Scientist: This site on a DUF7344 domain-containing protein sets arginines and histidines beside exposed hydrophobic side chains. How does a 90-residue minibinder deal with a surface that is both charged and greasy?

The target sequence is: MVTDDPDGVAETTAQSQAEQLELLASKRRQTLLELLATSADDVHTLESLATAITQTEQGADLGARPAHRVCLFLRHVHLPKLDAADIVEYDPQQNVVECTGDGRLDRLLDATGR

The starting binder is: EIDEEKAKKRALELVKEGPLTPPPLFIDKFRIVEKDGKRYAVVRFAPVKKPNEKVIAFILDEELALMRIINKPAKEADKILEGGEIYPEQ

Computed backbone of the complex, before any changes:
């Protein structure tokens, strides 16, 4: 009983327009993608991304509680979705995120008109 | 004591922080659970078109602070929620 073969389906090399629109359907996920695309580092921690997103969303009134909430959303919603789309490689045990580096992130952001 | 309507309102605000696929969503389960003498609200959302495929549950403490997210297929979410693994993430 197999509807799609996750190892052999073309999404490992390309994404449909519908999938691209879904990946961009969250403002927080767009902020995450921009951070990944503009960073000089290929490897990030969950905590560093959560902090950067919190600063973007909330400005000077940062607290530990809002960053923890952003971490929960990154861990359970956004990073798994980007990992499934092969935009990143997410290690939930080590809380490490690495960009795949195959140009897919840049193509996704180019579709937004940056 | 946790007010159900306030908990649902808070969860609706939280779901906007990460658009869940596929939209739109509806609250398909609500419950109050107790763990180690503390009470938690569990607010679970399911997609209208495919309610069994993937659900997201927010677990809120008595101050309505988000303590845990469960974002799993409905069968797995049911096992976690019925198994009592609802306490805050470490």
């Amino acid at each position: 009983m197999v509807t799609d073969d996750p190892d052999g389906v073309a999404e490992t090399t390309a994404q449909s327009q519908a999938e691209q629109l879904e990946l961009l359907a969250s403002k927080r996920r767009q902020t995450l993608l921009e951070l990944l695309a503009t960073s000089a580092d290929d490897v990030h921690t969950l905590e560093s991304l959560a902090t950067a997103i919190t600063q973007t969303e909330q400005g000077a009134d940062l607290g530990a509680r809002p960053a923890h909430r952003v971490c929960l959303f990154l861990r359970h919603v956004h990073l798994p979705k980007l990992d499934a789309a092969d935009i990143v490689e997410y290690d939930p045990q080590q809380n490490v995120v690495e960009c795949t580096g195959d140009g897919r992130l840049d193509r996704l952001l180019d579709a937004t008109g940056r | 004591e946790i007010d159900e309507e306030k908990a649902k309102k808070r969860a609706l605000e939280l779901v906007k922080e990460g658009p869940l696929t596929p939209p739109p969503l509806f609250i398909d389960k609500f419950r109050i659970v107790e763990k180690d003498g503390k009470r938690y609200a569990v607010v679970r959302f399911a997609p209208v078109k495919k309610p069994n495929e993937k659900v997201i549950a927010f677990i809120l403490d008595e101050e309505l602070a988000l303590m845990r997210i469960i974002n799993k297929p409905a069968k797995e979410a049911d096992k976690i929620l019925e198994g009592g693994e609802i306490y805050p993430e470490q």

Colleague: Every structure and effect on binding here is a model's judgment, computed rather than measured. At the start, binder Leu14, Phe58, Leu66 and Ile69 gather around target Phe73, while binder Glu17 pairs with target Arg28 and Arg69. We compare each mutant with the template, meaning the best design so far.

Scientist: Binder Pro19 sits in a loop, grazing target Ala25, Ser26 and Arg29. What does Pro19→Asp do?

Colleague: It is predicted to stabilize the complex greatly, and this mutant becomes the template. Asp19 hydrogen-bonds to target Ser26 and the backbone of Lys27 and Arg28, although binder Glu17 loses its salt bridge to that arginine. The carboxylate probably helps by accepting hydrogen bonds that proline's ring cannot.

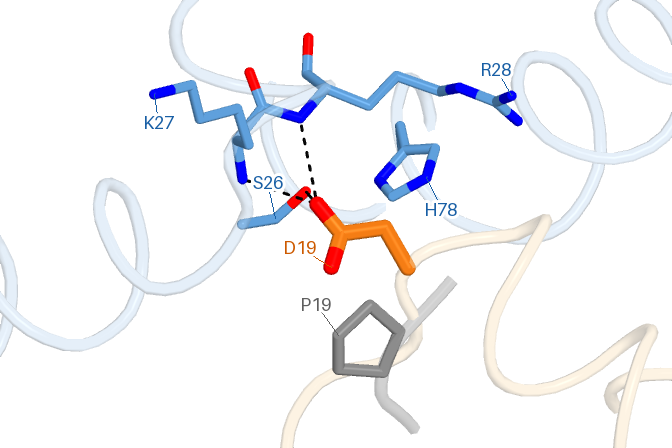
Pro19→Asp near target Ser26, Lys27 and Arg28, with the old binder laid onto the new pose, the old side chain gray, the new one orange and target residues blue. Only one of the repeated predictions is pictured each time, with dashes for its possible hydrogen bonds; the text follows the consensus of the predictions, so the two can differ.

Scientist: What about Glu17→Leu/Asp19→Arg? Asp19 makes those bonds, and Glu17, in the first helix, still pairs with target Arg69.

Colleague: The pair is predicted to destabilize the complex severely, leaving no reliable pose. Removing two acids and adding a positive charge near target arginines is a likely cause, though the swaps can't be judged separately.

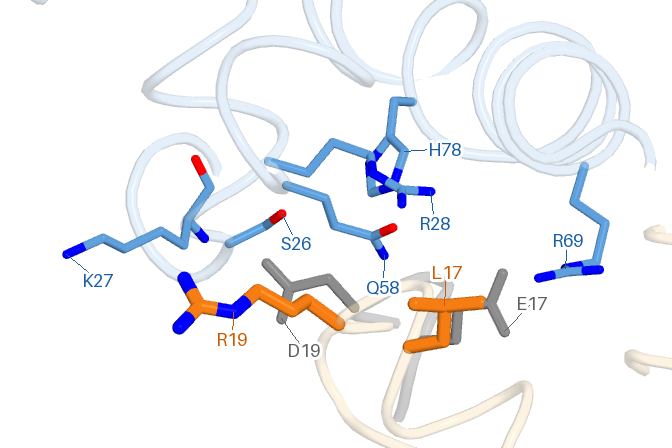
Glu17→Leu/Asp19→Arg laid onto the template's pose, near target Ser26, Arg28 and Arg69.

Scientist: Binder Gly18 ends that helix, its backbone bonded to target His78, and loop residue Thr21 touches target Ala25 and Ser26 and bonds to Arg29. How does Gly18→Leu/Thr21→Asp fare?

Colleague: A large destabilization is predicted, and the binder can't be placed with confidence. Leucine may not fit where glycine does, but the threonine swap could also contribute.

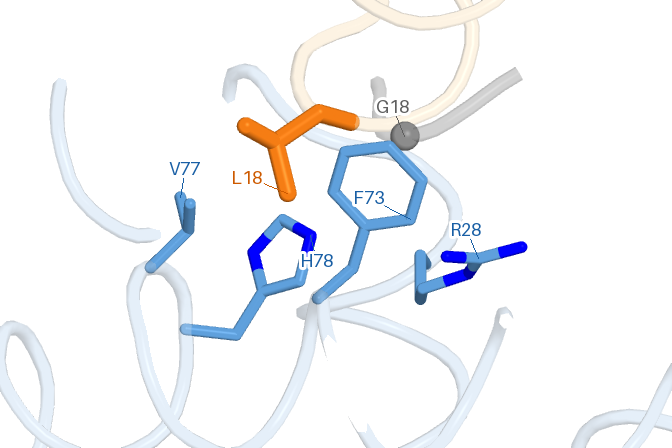
Gly18→Leu laid onto the template's pose, beside target Phe73, Val77 and His78.

Scientist: And Gly83→Ala, in the binder's second helix, where glycine has no lasting target contact?

Colleague: Predicted stability is about the same, so the template stays. Alanine makes no steady contact either, and a salt bridge appearing between binder Glu89 and target Arg75 brings no evident benefit.

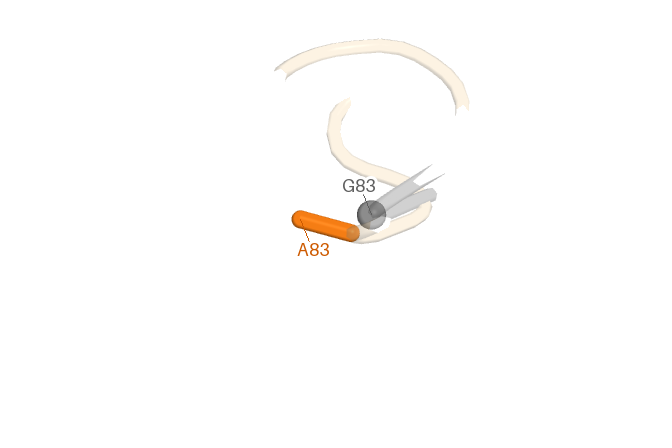
Gly83→Ala, with no target residue near enough to draw.

Scientist: Binder Leu14, in the first helix, rests on target Phe73, and loop residue Leu66 on target Arg69, Leu72 and Phe73. What happens with Leu14→Thr/Leu66→Ile?

Colleague: This mutant is predicted to destabilize the complex sharply, with no trustworthy pose. I suspect that two beta-branched side chains, one smaller and more polar, cover the target's aromatic ring poorly.

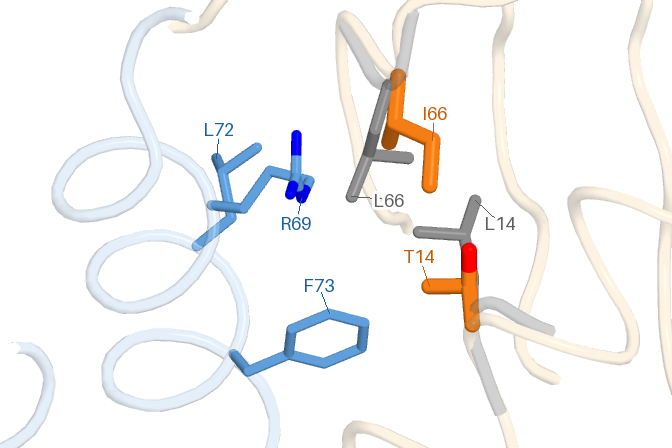
Leu14→Thr/Leu66→Ile laid onto the template's pose, with target Arg69, Leu72 and Phe73.

Scientist: Binder Ala65, in a loop, has no consistent partner on the target. What of Ala65→Glu?

Colleague: That swap is predicted to stabilize the complex and is carried forward. Glu65 only brushes target Arg69, but binder Glu17 regains its salt bridge to target Arg28. Binder Gly18 loses its hydrogen bond, and Asp19 loses those to the target backbone. Extra negative charge near the arginines plausibly outweighs these losses.

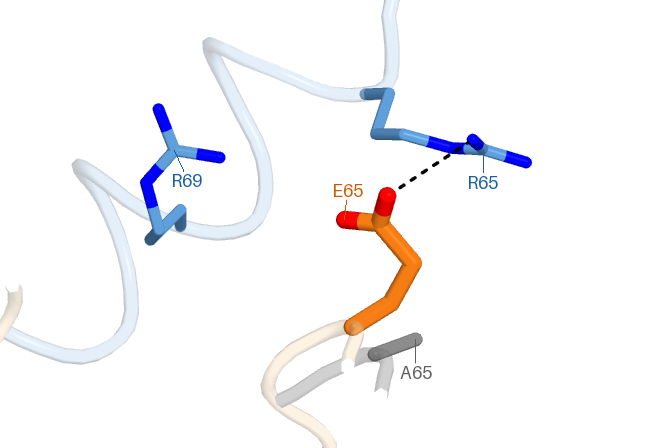
Ala65→Glu with target Arg65 and Arg69.

Scientist: So binder Glu17 now bridges target Arg28 and Arg69, and it lies against Phe73. What does Glu17→Lys give?

Colleague: Reversing the charge is predicted to destabilize the complex. Lysine bonds to the backbone of target Ala60 instead. Binder Glu65 picks up a salt bridge to target Arg69, apparently not enough to replace the two lost.

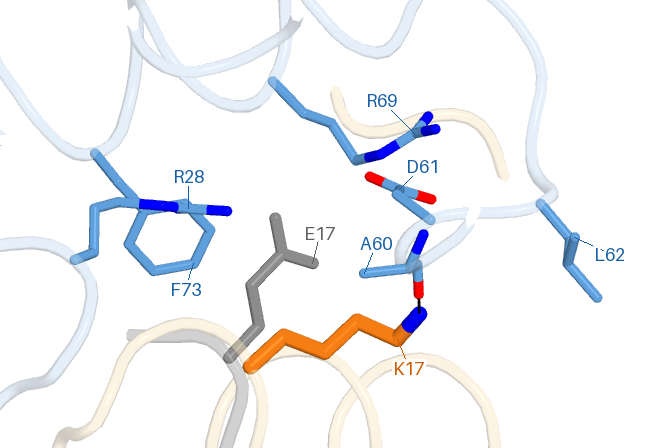
Glu17→Lys with target Arg28, Ala60 and Arg69.

Scientist: Binder Arg10, in the first helix, sits near the like charge of target Arg69. And Arg10→Ser?

Colleague: The prediction is essentially unchanged, and Arg10 stays. Serine has no steady target contact, which suggests that any repulsion it relieves is minor.

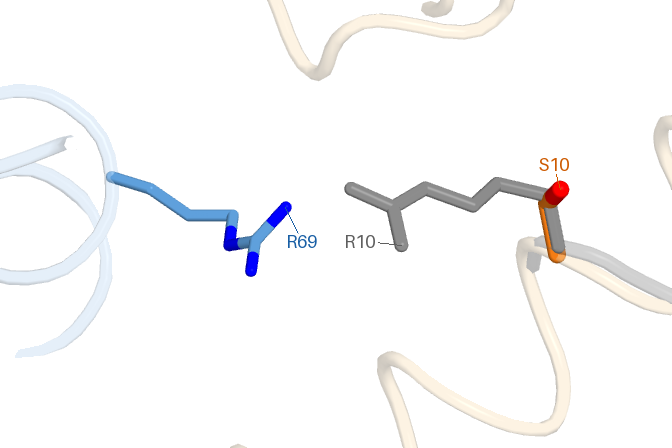
Arg10→Ser with target Arg69.

Scientist: Binder Asp19 still touches and hydrogen-bonds to target Ser26. How about Asp19→Phe?

Colleague: Phenylalanine is predicted to destabilize the complex greatly. It merely skims target Ala25, Ser26 and Val77, so it seems to give up a polar anchor for very little packing.

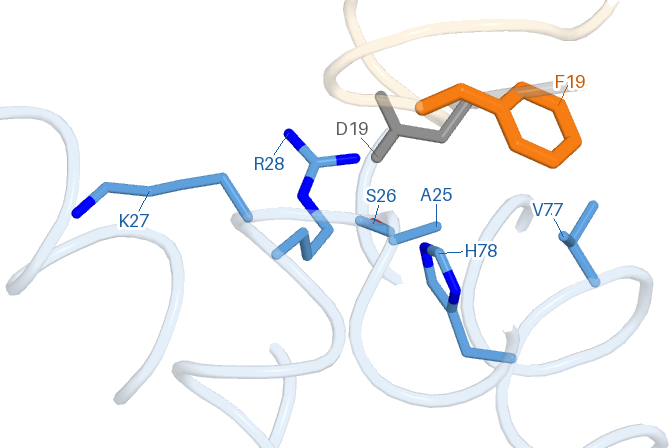
Asp19→Phe with target Ala25, Ser26 and Val77.

Scientist: Take Glu17→Met/Gly18→Tyr. Binder Glu17 holds its two arginines, and Gly18 lightly touches target Phe73, Val77 and His78.

Colleague: Together they are predicted to destabilize the complex heavily. Tyr18 lies against target Arg28, Arg69 and Phe73 and hydrogen-bonds to Arg69, while Met17 hardly reaches the arginines. The added packing apparently can't substitute for charge pairing.

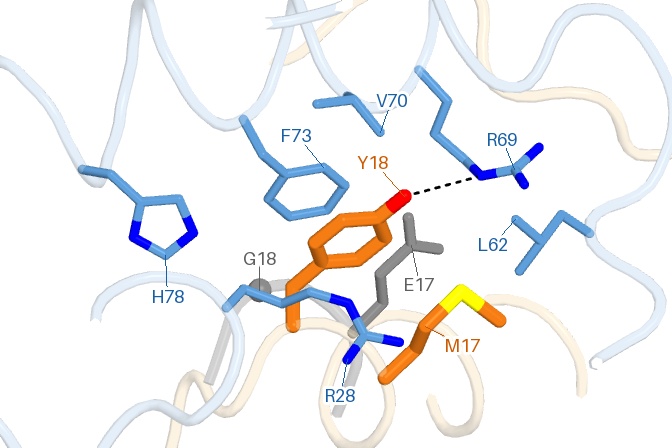
Glu17→Met/Gly18→Tyr with target Arg28, Arg69 and Phe73.

Scientist: Binder Ile69, on the fourth strand, nestles against target Leu72, Phe73 and His76. What if it changes along with the salt-bridging glutamate, in Glu17→Leu/Ile69→Lys?

Colleague: The complex is predicted to be far less stable, and no dependable pose emerges. Losing the acid and putting a charge into a hydrophobic patch could each be costly.

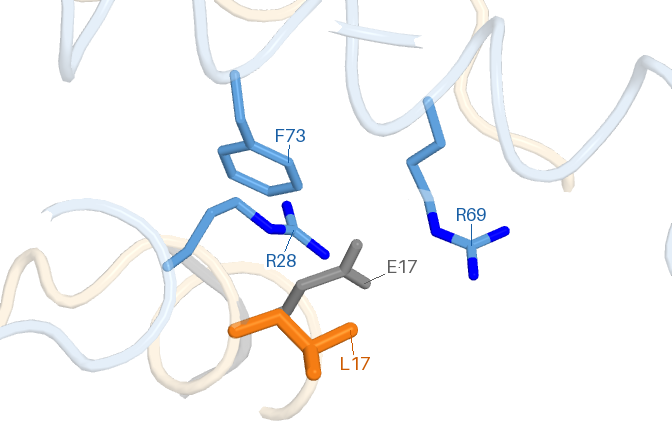
Glu17→Leu laid onto the template's pose, near target Arg28, Arg69 and Phe73.

Scientist: And Ile69→Phe alone, facing those same three target residues?

Colleague: It is predicted to destabilize the complex strongly. The ring keeps all three contacts and adds target Val77, so the contacts don't explain the result. Perhaps the space suits isoleucine's shape better.

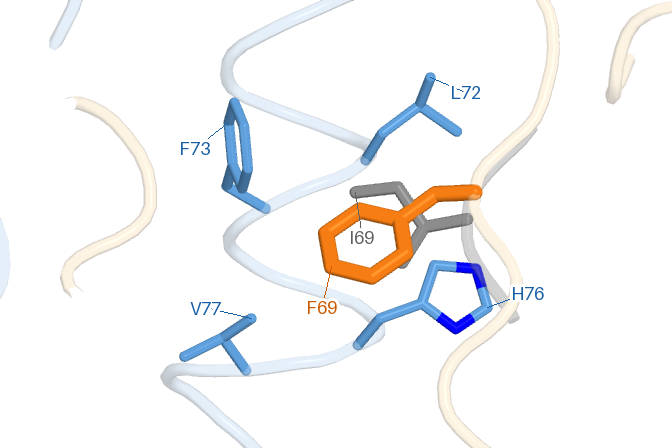
Ile69→Phe with target Leu72, Phe73, His76 and Val77.

Scientist: Binder Phe58, on the third strand, meets target Phe73, while Glu65 brushes target Arg69. What comes of Phe58→Trp/Glu65→Ser?

Colleague: This combination is predicted to destabilize the complex. Tryptophan still meets target Phe73, serine has no steady partner, and binder Glu17 loses target Arg28. That salt bridge is also missing just before Glu65 arrives, so losing the acid may matter, though the larger ring could too.

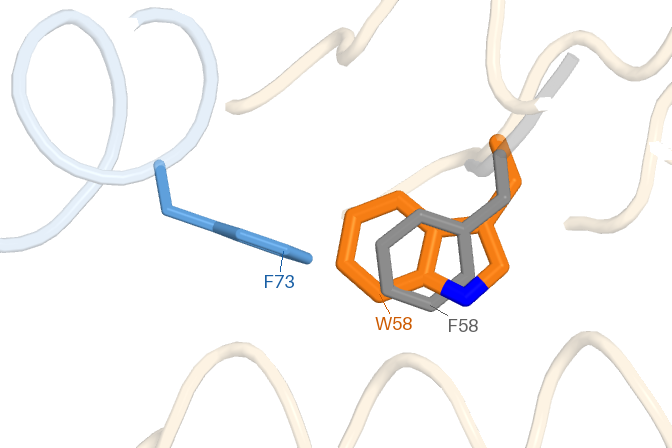
Phe58→Trp with target Phe73.

Scientist: Binder Arg68, on the fourth strand, just reaches target Leu72. What does Arg68→Glu do?

Colleague: It leaves predicted stability about level and isn't kept. Glu68 hydrogen-bonds to target His76 while binder Glu89 loses its bond to that histidine, possibly an even trade.

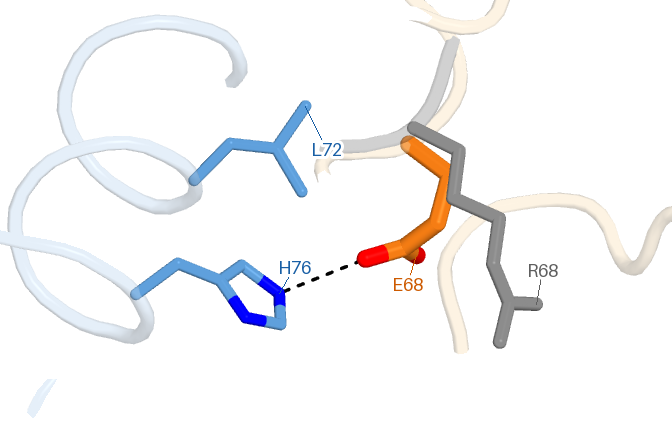
Arg68→Glu with target Leu72 and His76.

Scientist: How about Glu17→Tyr/Gly18→Asn, replacing the binder's arginine-pairing acid and the glycine that skims target Phe73?

Colleague: These swaps are predicted to destabilize the complex. Tyr17 lies against target Ala60 and Asp61, while Asn18 bonds to target Arg28 and touches Phe73. That probably fails to repay the lost salt bridges and binder Asp19's lost bond to target Ser26.

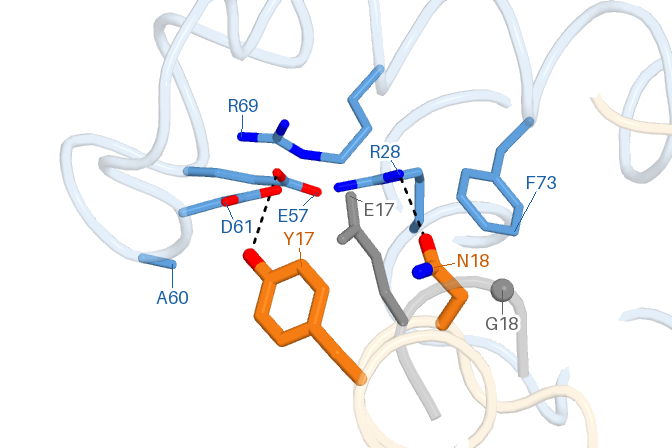
Glu17→Tyr/Gly18→Asn with target Arg28, Ala60, Asp61 and Phe73.

Scientist: On the fourth strand, binder Met67 grazes target His68 and Leu72, and binder Arg68 grazes that leucine too. What about Met67→Val/Arg68→Ser?

Colleague: The pair is predicted to stabilize the complex, and both swaps enter the template. The new residues only skim target Leu72, but the backbones of binder Glu89 and Gln90 gain hydrogen bonds to target His68. Valine suits strands and might help position the binder's tail, though neither swap can be credited alone.

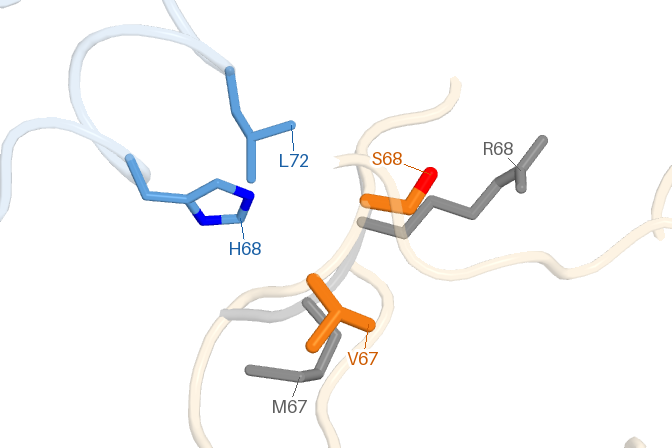
Met67→Val/Arg68→Ser with target His68 and Leu72.

Scientist: Binder Glu17 keeps both salt bridges and now touches target Arg65, while Leu66 covers target Arg69, Leu72 and Phe73. What follows from Glu17→Asn/Leu66→Tyr?

Colleague: A much less stable complex is predicted. Tyr66 keeps leucine's partners, but Asn17 offers only a hydrogen bond from its backbone to target Arg28. The missing charge is a likely cause, and tyrosine's bulk may add to it.

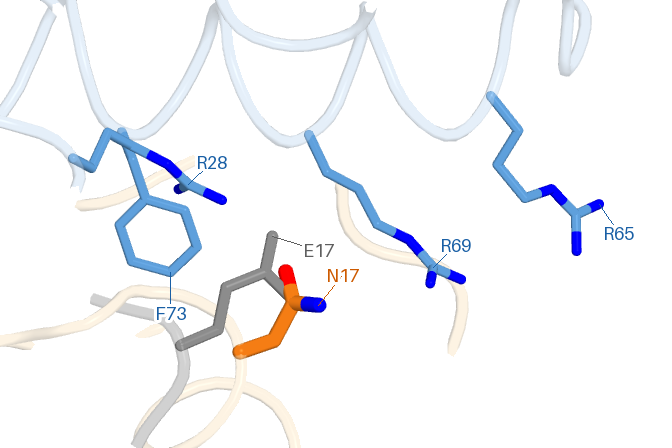
Glu17→Asn with target Arg28, Arg65, Arg69 and Phe73.

Scientist: And Asp28→Thr/Glu82→Asp, in the binder's first strand and second helix, where neither residue steadily touches the target?

Colleague: No real change in stability is predicted, so the template stands. The replacements also stay clear of the target, presumably the reason they matter little.

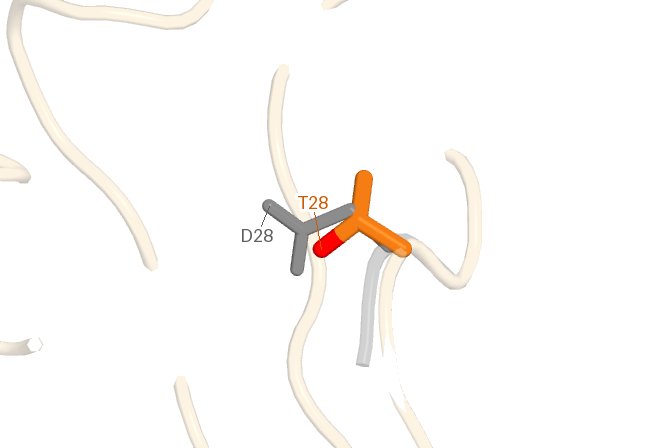
Asp28→Thr, with no target residue within drawing range.

Scientist: Binder Ser68 skims target Leu72, and Asn71, on the same strand, bonds to the backbone of target His76. What does Ser68→Tyr/Asn71→Gln do?

Colleague: It is predicted to destabilize the complex. Gln71 keeps the bond and Tyr68 leans on target His76, but binder Glu89 loses its hydrogen bonds to target His68 and His76 and its contact with Leu72. Tyrosine may be displacing the tail, though the longer amide could share the blame.

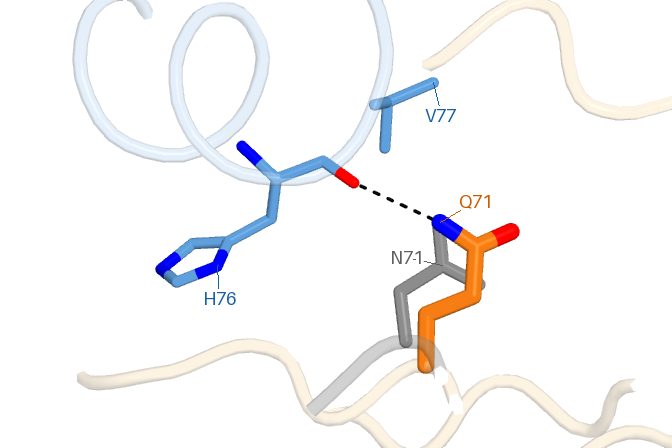
Asn71→Gln with target His76 and Val77.

Scientist: Which design comes out best overall?

Colleague: The one carrying Pro19→Asp/Ala65→Glu/Met67→Val/Arg68→Ser, which is predicted to form a far more stable complex than the start, with a confidently modelled interface.

Its sequence is: EIDEEKAKKRALELVKEGDLTPPPLFIDKFRIVEKDGKRYAVVRFAPVKKPNEKVIAFILDEELELVSIINKPAKEADKILEGGEIYPEQ

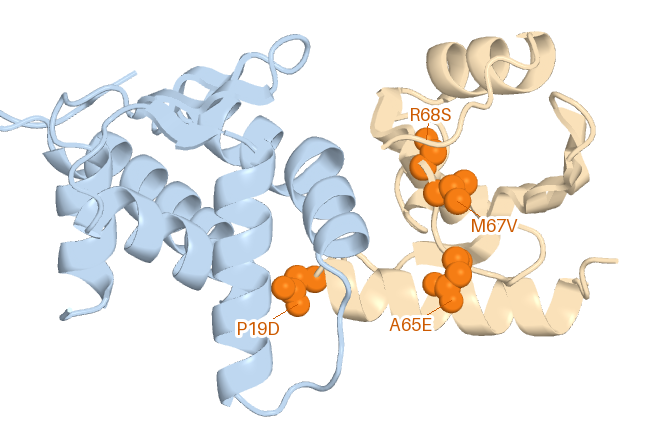
The whole final complex, with the target pale blue, the binder pale orange and side chains that differ from the start as orange spheres.

Scientist: What does this target want from a binder, then?

Colleague: The predictions favor acids around a closely fitted hydrophobic center. On the binder, that means Asp19 bonding to target Ser26, Glu17 pairing with target Arg28 and Arg69, and Glu65 adding negative charge nearby. Binder Leu14, Phe58, Leu66 and Ile69 cover target Phe73, with the last two also on Leu72, though only position 69 is varied alone. Binder Asn71 and the tail residues Glu89 and Gln90 supply polar contacts to target His68, Arg75 and His76, and the compact binder pair Val67 and Ser68 is favored beside them.

The predictions argue against replacing the acid at binder position 17 or 19, or putting phenylalanine at 69. Enlarging Gly18, changing Leu14 or Leu66, and placing lysine at 69 also look risky, although that evidence comes from paired swaps. Here, matching charge and shape appears to count for more than adding contacts with bulkier side chains.